# Designing a minibinder against NinB from an unclassified Vibrio

Target sequence: MSGHPHQIPSYMPEQRTYPHGQDSNRPQMSRKERAAIQIKAITNAATQIELGETKDEIPTLTFEQTCIKVVLGKRQGDWNKKIIFQLSPDTELQQLIDFLTHRIHENELCFKYHGKDNNKSMRLTKNEDGSVMLGLSEGQKRHNGVLQPTKVSQLLILAYKAYGGRFNLSMVDTISVLNKSPISEKPKK

Starting binder sequence: SSSSSFSMGNLLSAESQEEARAQFAKYSPAERRKFRAVLRKWAAEFGQSVKEAFPNLEALFQED

Computed backbone of the complex, before any changes:
């Protein structure tokens, strides 16, 4: 053994003004670096999907969705009304991969019982043109939008990065293993 | 036909009601009915009326 493993990159909670908090010695993520882990889709809703981590530092995907507002002629998300949904890295991440790769026959996928009140859900439906409708709900709040086919491809790439990253596998190895694995169990009703 | 102009993703990605109406006008009556059926099913399963789920597309459901 080489004898001196270096350390794990640190992650910081997001903040409005200073995402790295007060630690000025940590490098801030550049615009290019954030674009490599984030998908944005502005349609009938504003949808943002990001590669992140659970509080236990396990890689997964976080979905944010909100309604559209127009300010001075510009369409943008009304992020004060957002819903945030984080996939379980243990089950839901592979269920999403199996759904997006068509390893299951169903064209609908729903994850339920998130949040401290078990009142968050995420629903996806594949359309014939390759786009995917995506909606988030939390109690009485609901947002829904669409991902065009290219965004669906990017989502699948981020899902593989999260899954492979957990187990320190390359993208190629992750895809190879999952294509040969049993199909994931169905989501809980 | 596989060359149909029907696209759920493009219609839902329209940036204005005018663009959505222009796209919708190019669809056949059968394609329009299919679009409405898909969105009605989604809204119902998502726990919303069509107006709540797709406020900028509501006029497309007044039909014929």
């Amino acid at each position: 053994m080489s004898g001196h493993p270096h350390q794990i990159p640190s992650y910081m909670p997001e903040q409005r003004t200073y995402p790295h908090g007060q630690d000025s010695n940590r490098p801030q993520m550049s615009r290019k670096e954030r674009a490599a882990i984030q998908i944005k889709a502005i349609t009938n809703a504003a949808t943002q999907i990001e590669l992140g981590e659970t509080k236990d530092e396990i890689p997964t995907l976080t979905f944010e969705q909100t309604c559209i507002k127009v300010v001075l002629g510009k369409r943008q998300g009304d992020w004060n009304k957002k819903i945030i949904f984080q996939l379980s890295p243990d089950t839901e991440l592979q269920q999403l991969i199996d759904f997006l790769t068509h390893r299951i026959h169903e064209n609908e996928l729903c994850f339920k019982y998130h949040g401290k009140d078990n009142n968050k859900s995420m629903r996806l439906t594949k359309n014939e043109d390759g786009s995917v409708m995506l909606g988030l709900s939390e109690g009485q709040k609901r947002h829904n939008g669409v991902l065009q086919p290219t965004k669906v491809s990017q989502l699948l790439i981020l899902a593989y990065k999260a899954y492979g990253g957990r187990f320190n596998l390359s993208m190629v190895d992750t895809i190879s293993v999952l294509n040969k694995s049993p199909i994931s169990e169905k989501p809980k009703k | 036909s596989s060359s149909s102009s029907f696209s759920m993703g493009n219609l839902l990605s329209a940036e204005s009601q005018e663009e959505a109406r222009a796209q919708f006008a190019k669809y056949s009556p059968a394609e329009r009915r299919k679009f409405r059926a898909v969105l009605r099913k989604w809204a119902a399963e998502f726990g919303q009326s069509v107006k709540e789920a797709f406020p900028n597309l509501e006029a497309l459901f007044q039909e014929d």

All structures and binding effects described here are computed predictions rather than measurements.

## Variant 1

What happens with binder substitutions S7->D and F46->D?

Prediction: The variant ranks far lower and cannot be placed reliably on the target. S7 originally hydrogen-bonds to target D129, while F46 rests against target R123, G135 through S137, and R142 through N144. Repulsion from D129 or a poorly accommodated charge at position 46 could each be responsible.

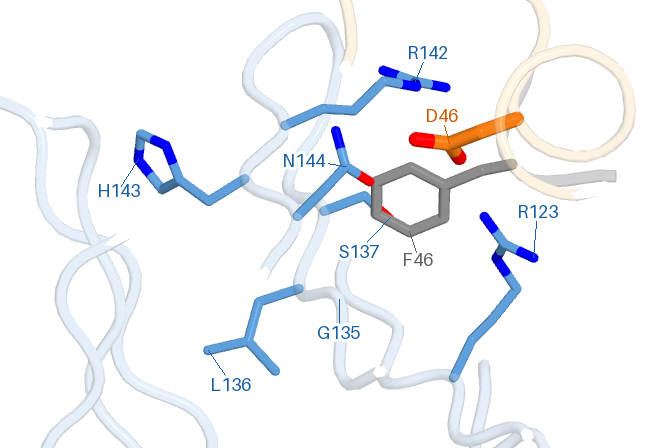
F46->D beside target R123, S137 and R142, with the old side chain gray, the new one orange and target residues blue. Here and below, any dashes link polar atoms that lie close in one sampled model; the discussion ignores those that don't recur across predictions.

## Variant 2

How does W42->Y, in the binder's third helix, fare?

Prediction: It is a poorer predicted binder. Tryptophan covers target R123 through T125, M133 through G135, and N144. Tyrosine reaches only T125, M133 and N144, and binder L39 and F54 also lose M133. New hydrogen bonds to N144 apparently cannot repay the lost packing.

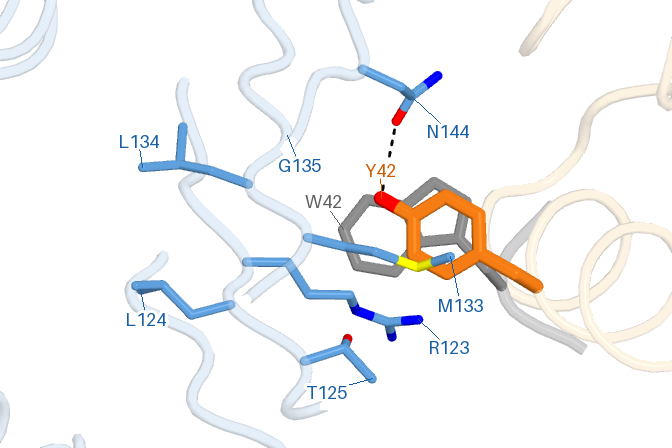
W42->Y with target T125, M133 and N144.

## Variant 3

What follows from combining W42->V and Q48->H in the binder?

Prediction: The pair scores far below the working design, with no dependable binding pose. Valine probably leaves much of tryptophan's footprint empty, although replacing Q48, which lies against target R142, may contribute.

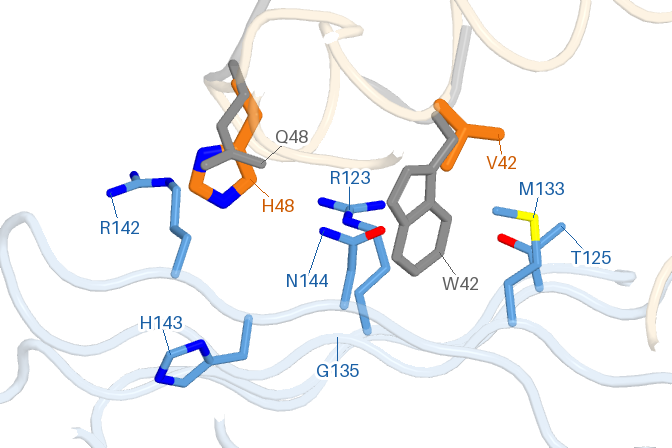
W42->V and Q48->H overlaid on the earlier pose, near target M133, R142 and N144.

## Variant 4

What does G47->D do in the loop after the binder's third helix?

Prediction: It is predicted to destabilize the complex severely, leaving its arrangement uncertain. G47 has no persistent target contact to lose. The loop may need a backbone shape that glycine adopts more easily than other residues.

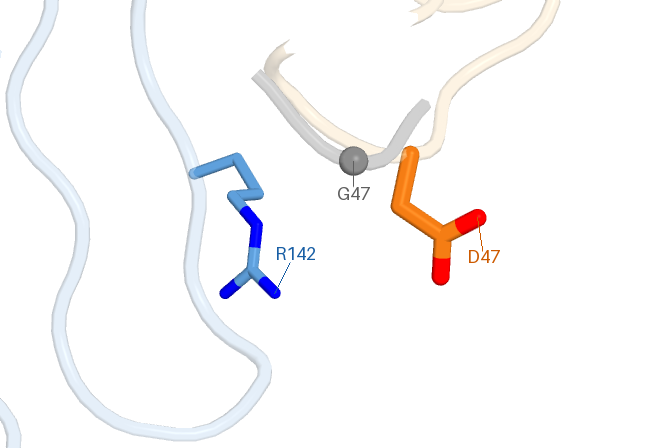
G47->D near target R142.

## Variant 5

How do N10->D and L12->N affect the binder's first helix and its contacts?

Prediction: The variant ranks much lower, and no convincing pose emerges. N10 normally hydrogen-bonds to target Q148. L12 touches target M133 and V146 and forms a backbone hydrogen bond with target N44. A polar side chain plausibly suits that hydrophobic patch badly, but the two effects cannot be separated.

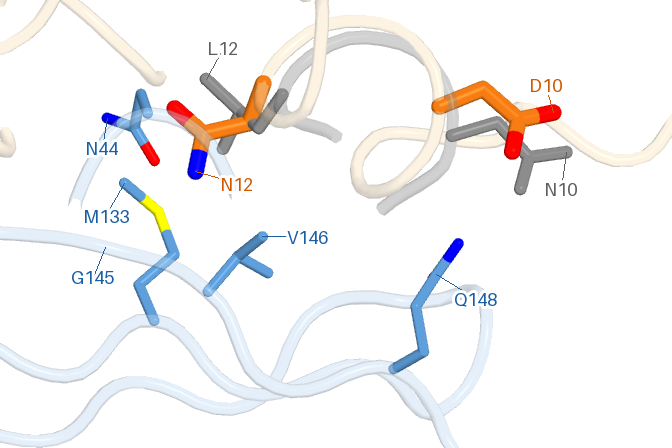
N10->D and L12->N overlaid on the earlier pose, near target M133, V146 and Q148.

## Variant 6

What is the effect of binder substitutions S3->E and L12->I?

Prediction: This is a better predicted binder and becomes the working design. Neither residue at position 3 holds a steady target contact. I12 keeps target M133 and V146 but lacks the backbone bond to N44. Binder S7 also loses target D129, and binder L39 loses M133, so the contacts do not explain the gain.

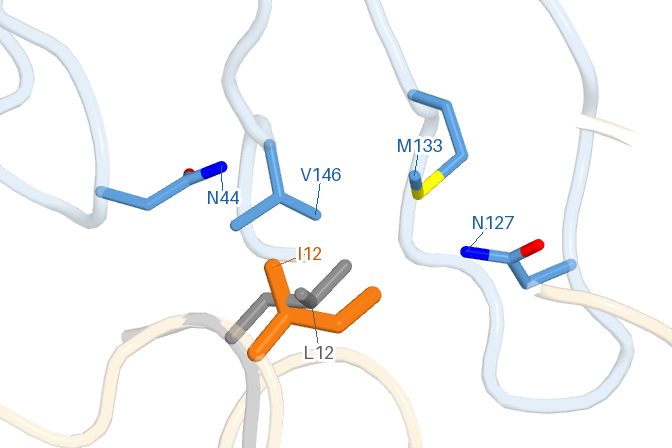
L12->I with target N44, M133 and V146.

## Variant 7

What if the binder undergoes I12->L while keeping E3?

Prediction: The reversal scores below the working design, which isolates a benefit of isoleucine. Both side chains meet target M133 and V146, so the preference may come from how isoleucine's branching fits that surface.

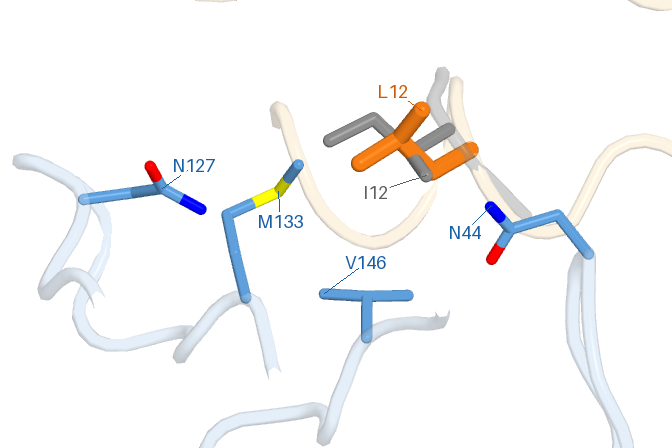
I12->L with target M133 and V146.

## Variant 8

How does the binder respond to two loop substitutions, E15->P and A53->I?

Prediction: Together they are predicted to be very harmful, and the binder's placement becomes unreliable. In the working design, E15 lies against target R75 and the A53 backbone hydrogen-bonds to target N144. Proline's rigidity or isoleucine's bulk could disturb either loop.

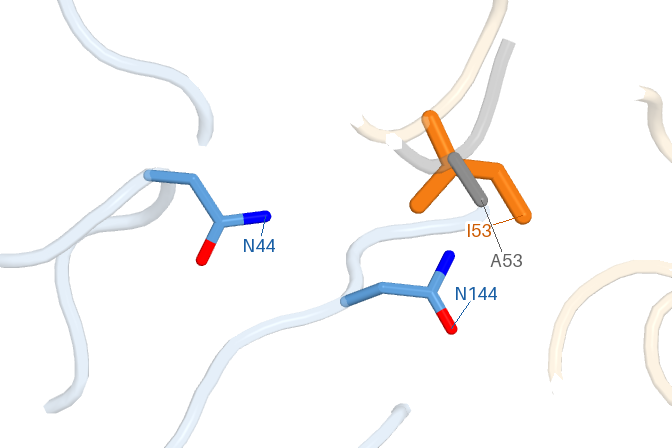
A53->I near target N44 and N144.

## Variant 9

What comes of K34->L in the binder's third helix?

Prediction: It ranks lower. Lysine touches target E128 and forms a salt bridge with it, whereas leucine makes no lasting contact. Binder S7 regains its hydrogen bond to target D129, but the charge pair appears to be worth more.

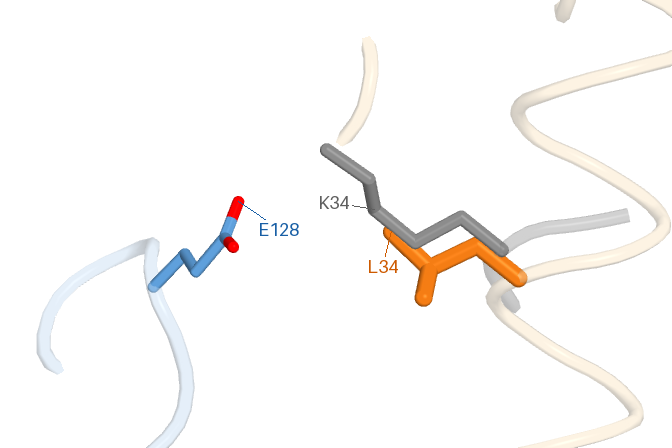
K34->L with target E128.

## Variant 10

How does G9->K fare in the binder's first helix?

Prediction: It is a much poorer predicted binder, without a trustworthy pose. The glycine backbone hydrogen-bonds to target D129. Although lysine complements that residue's charge, such a close approach probably leaves little room for a long side chain.

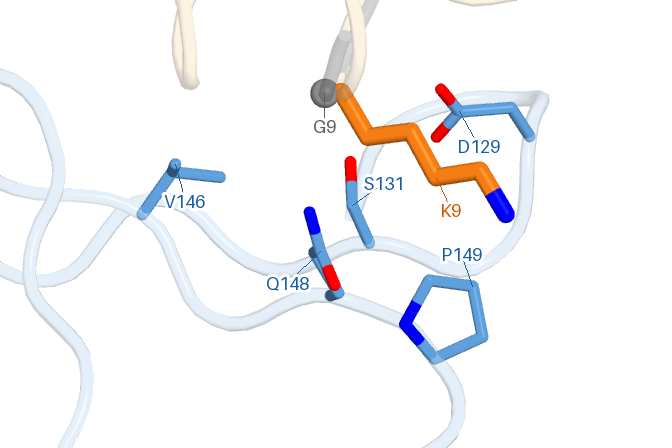
G9->K near target D129, S131 and Q148.

## Variant 11

What does the aromatic exchange W42->F do to the binder?

Prediction: It ranks far lower, with no well-defined complex. Besides its broad packing, W42 hydrogen-bonds to target N144 in the working design. Phenylalanine is smaller and lacks a side-chain donor. Tyrosine's milder setback suggests that both size and hydrogen bonding matter.

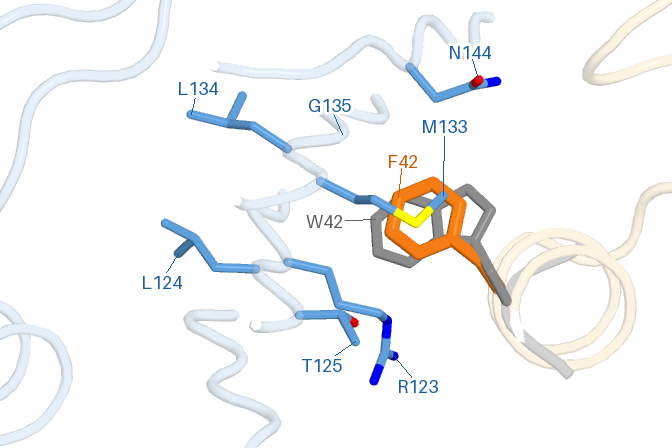
W42->F with target T125, M133 and N144.

## Variant 12

What happens when the binder receives M8->A and E45->S?

Prediction: The pair is predicted to destabilize the complex. A8 still touches target N127 and keeps the backbone bond to D129. S45 still meets target R123 and removes a negative charge near target E108. Other contacts shift both ways, including loss of binder A53's bond to target N144. Shorter side chains may cover less surface, but neither substitution can be singled out.

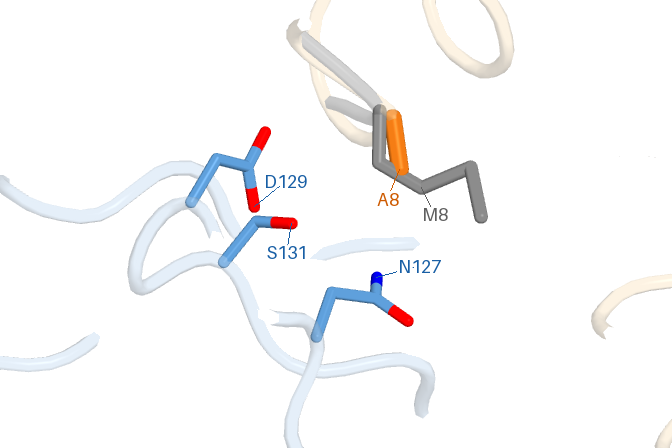
M8->A with target N127, D129 and S131.

## Variant 13

How does F46->M, at the end of the binder's third helix, compare?

Prediction: It ranks higher and is carried forward. Methionine keeps target R123, G135 and the contacts with R142, including the backbone hydrogen bond, while giving up L136, H143 and N144. Binder Q48 and F54 gain contacts with N144 as W42 stops packing against it, and binder S7 regains target D129. A flexible chain may let its neighbors settle better than a rigid ring does.

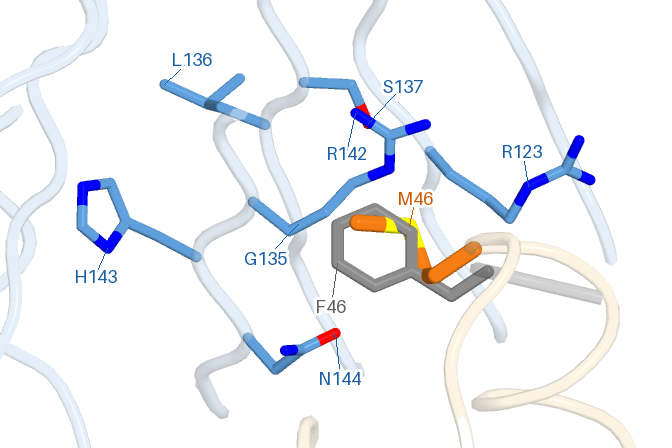
F46->M with target R123, G135 and R142.

## Variant 14

What is the result of L39->I in the same binder helix?

Prediction: The substitution is predicted to be helpful and joins the working design. Leucine rests against target M133 in the preceding model, whereas isoleucine only grazes it. Contacts offer no explanation, though packing within the binder might improve.

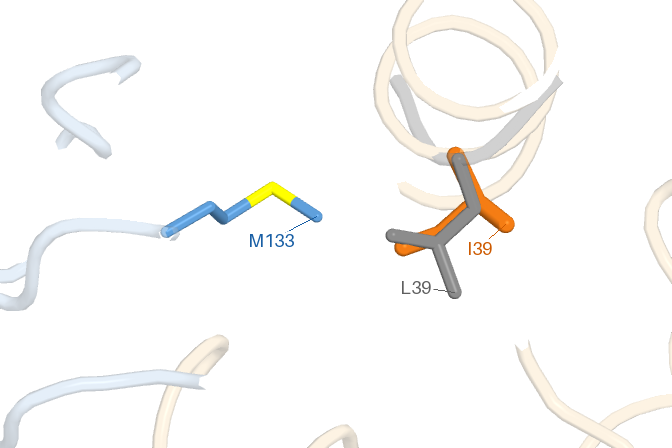
L39->I with target M133.

## Variant 15

What does M46->Q change for the binder?

Prediction: It scores about level with the working design, so M46 stays. Glutamine trades packing against target R123, G135 and R142 for hydrogen bonds to S137 and N144, retaining the backbone bond to R142. The binder's E45 backbone also bonds to R123. Polar contacts apparently compensate for the packing here.

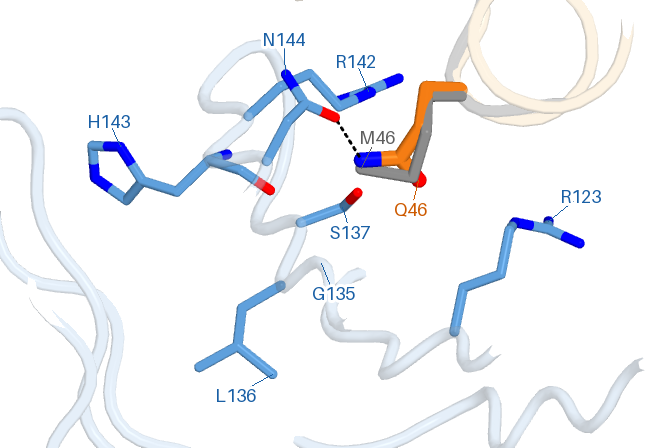
M46->Q with target S137, R142 and N144.

## Variant 16

How does K41->N fare in the binder's third helix?

Prediction: It is predicted to be harmless but brings no clear gain, so K41 remains. The salt bridge to target E108 becomes a hydrogen bond, suggesting that a neutral donor is sufficient.

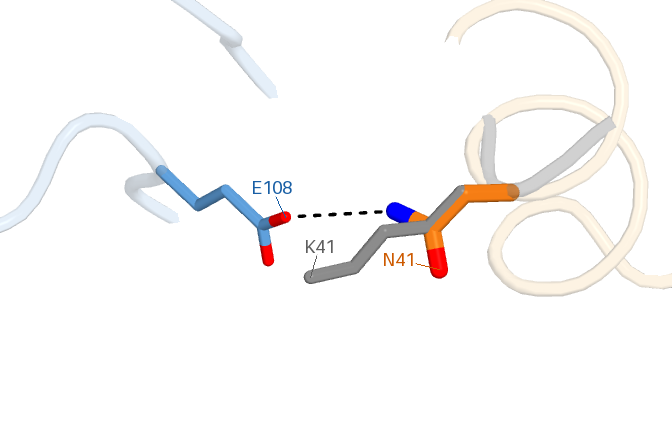
K41->N with target E108.

## Variant 17

What follows from the binder loop substitution Q48->Y?

Prediction: It is a poorer predicted binder. Tyrosine still lies against target R142 and bonds to its backbone, but gives up glutamine's hydrogen bond to N144. Binder W42 and A53 regain contacts with N144, yet the direct bond may be more valuable.

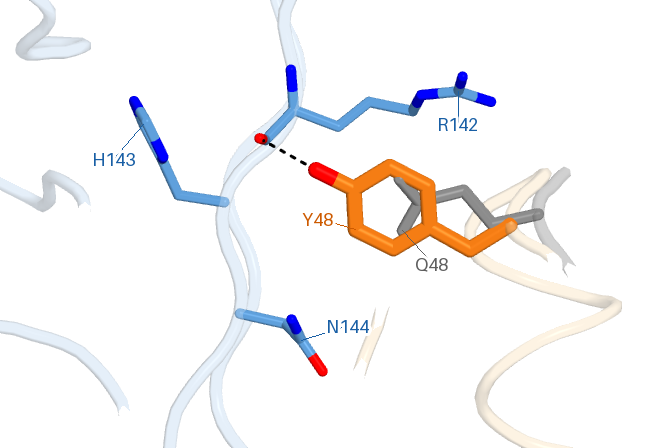
Q48->Y with target R142 and N144.

## Variant 18

What is the effect of G9->T on the binder?

Prediction: It scores below the working design. Threonine touches target Q148, and binder I12 gains target N44. However, the backbone bond to target D129 disappears, as does binder N10's bond to Q148. As with lysine, added bulk seems to hinder the helix's approach.

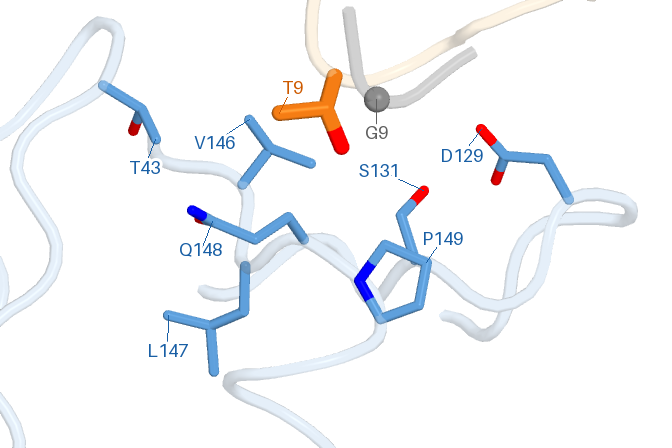
G9->T near target D129 and Q148.

## The final design

Variant 14 is the best overall, carrying S3->E, L12->I, L39->I and F46->M. It ranks far above the starting binder, and its interface is predicted with confidence.

Final sequence: SSESSFSMGNLISAESQEEARAQFAKYSPAERRKFRAVIRKWAAEMGQSVKEAFPNLEALFQED

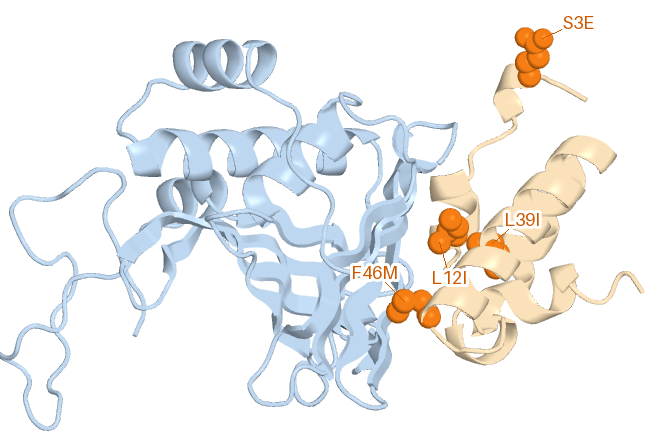
The final complex, with the target pale blue, the binder pale orange and side chains that differ from the start as orange spheres.

## What the predictions favor

The predictions favor tryptophan at binder position 42, spanning the target strands around T125 and M133 and hydrogen-bonding to N144. Position 46 does best with a flexible, neutral methionine or glutamine near target R123 and R142. It is followed by G47 and by Q48, which reaches target N144.

In the binder's first helix, G9 permits a backbone bond to target D129, and isoleucine outranks leucine at position 12 against target M133 and V146. Isoleucine is also preferred at position 39, despite little target contact. Binder K34 supplies a useful positive charge opposite target E128, while either lysine or asparagine serves at position 41 opposite target E108.

The substitutions to avoid are smaller rings at position 42, added bulk at 9, aspartate at 47, leucine at 34 and tyrosine at 48. Aspartate at 46 and asparagine at 12 are also suspect, although each appears only alongside another substitution.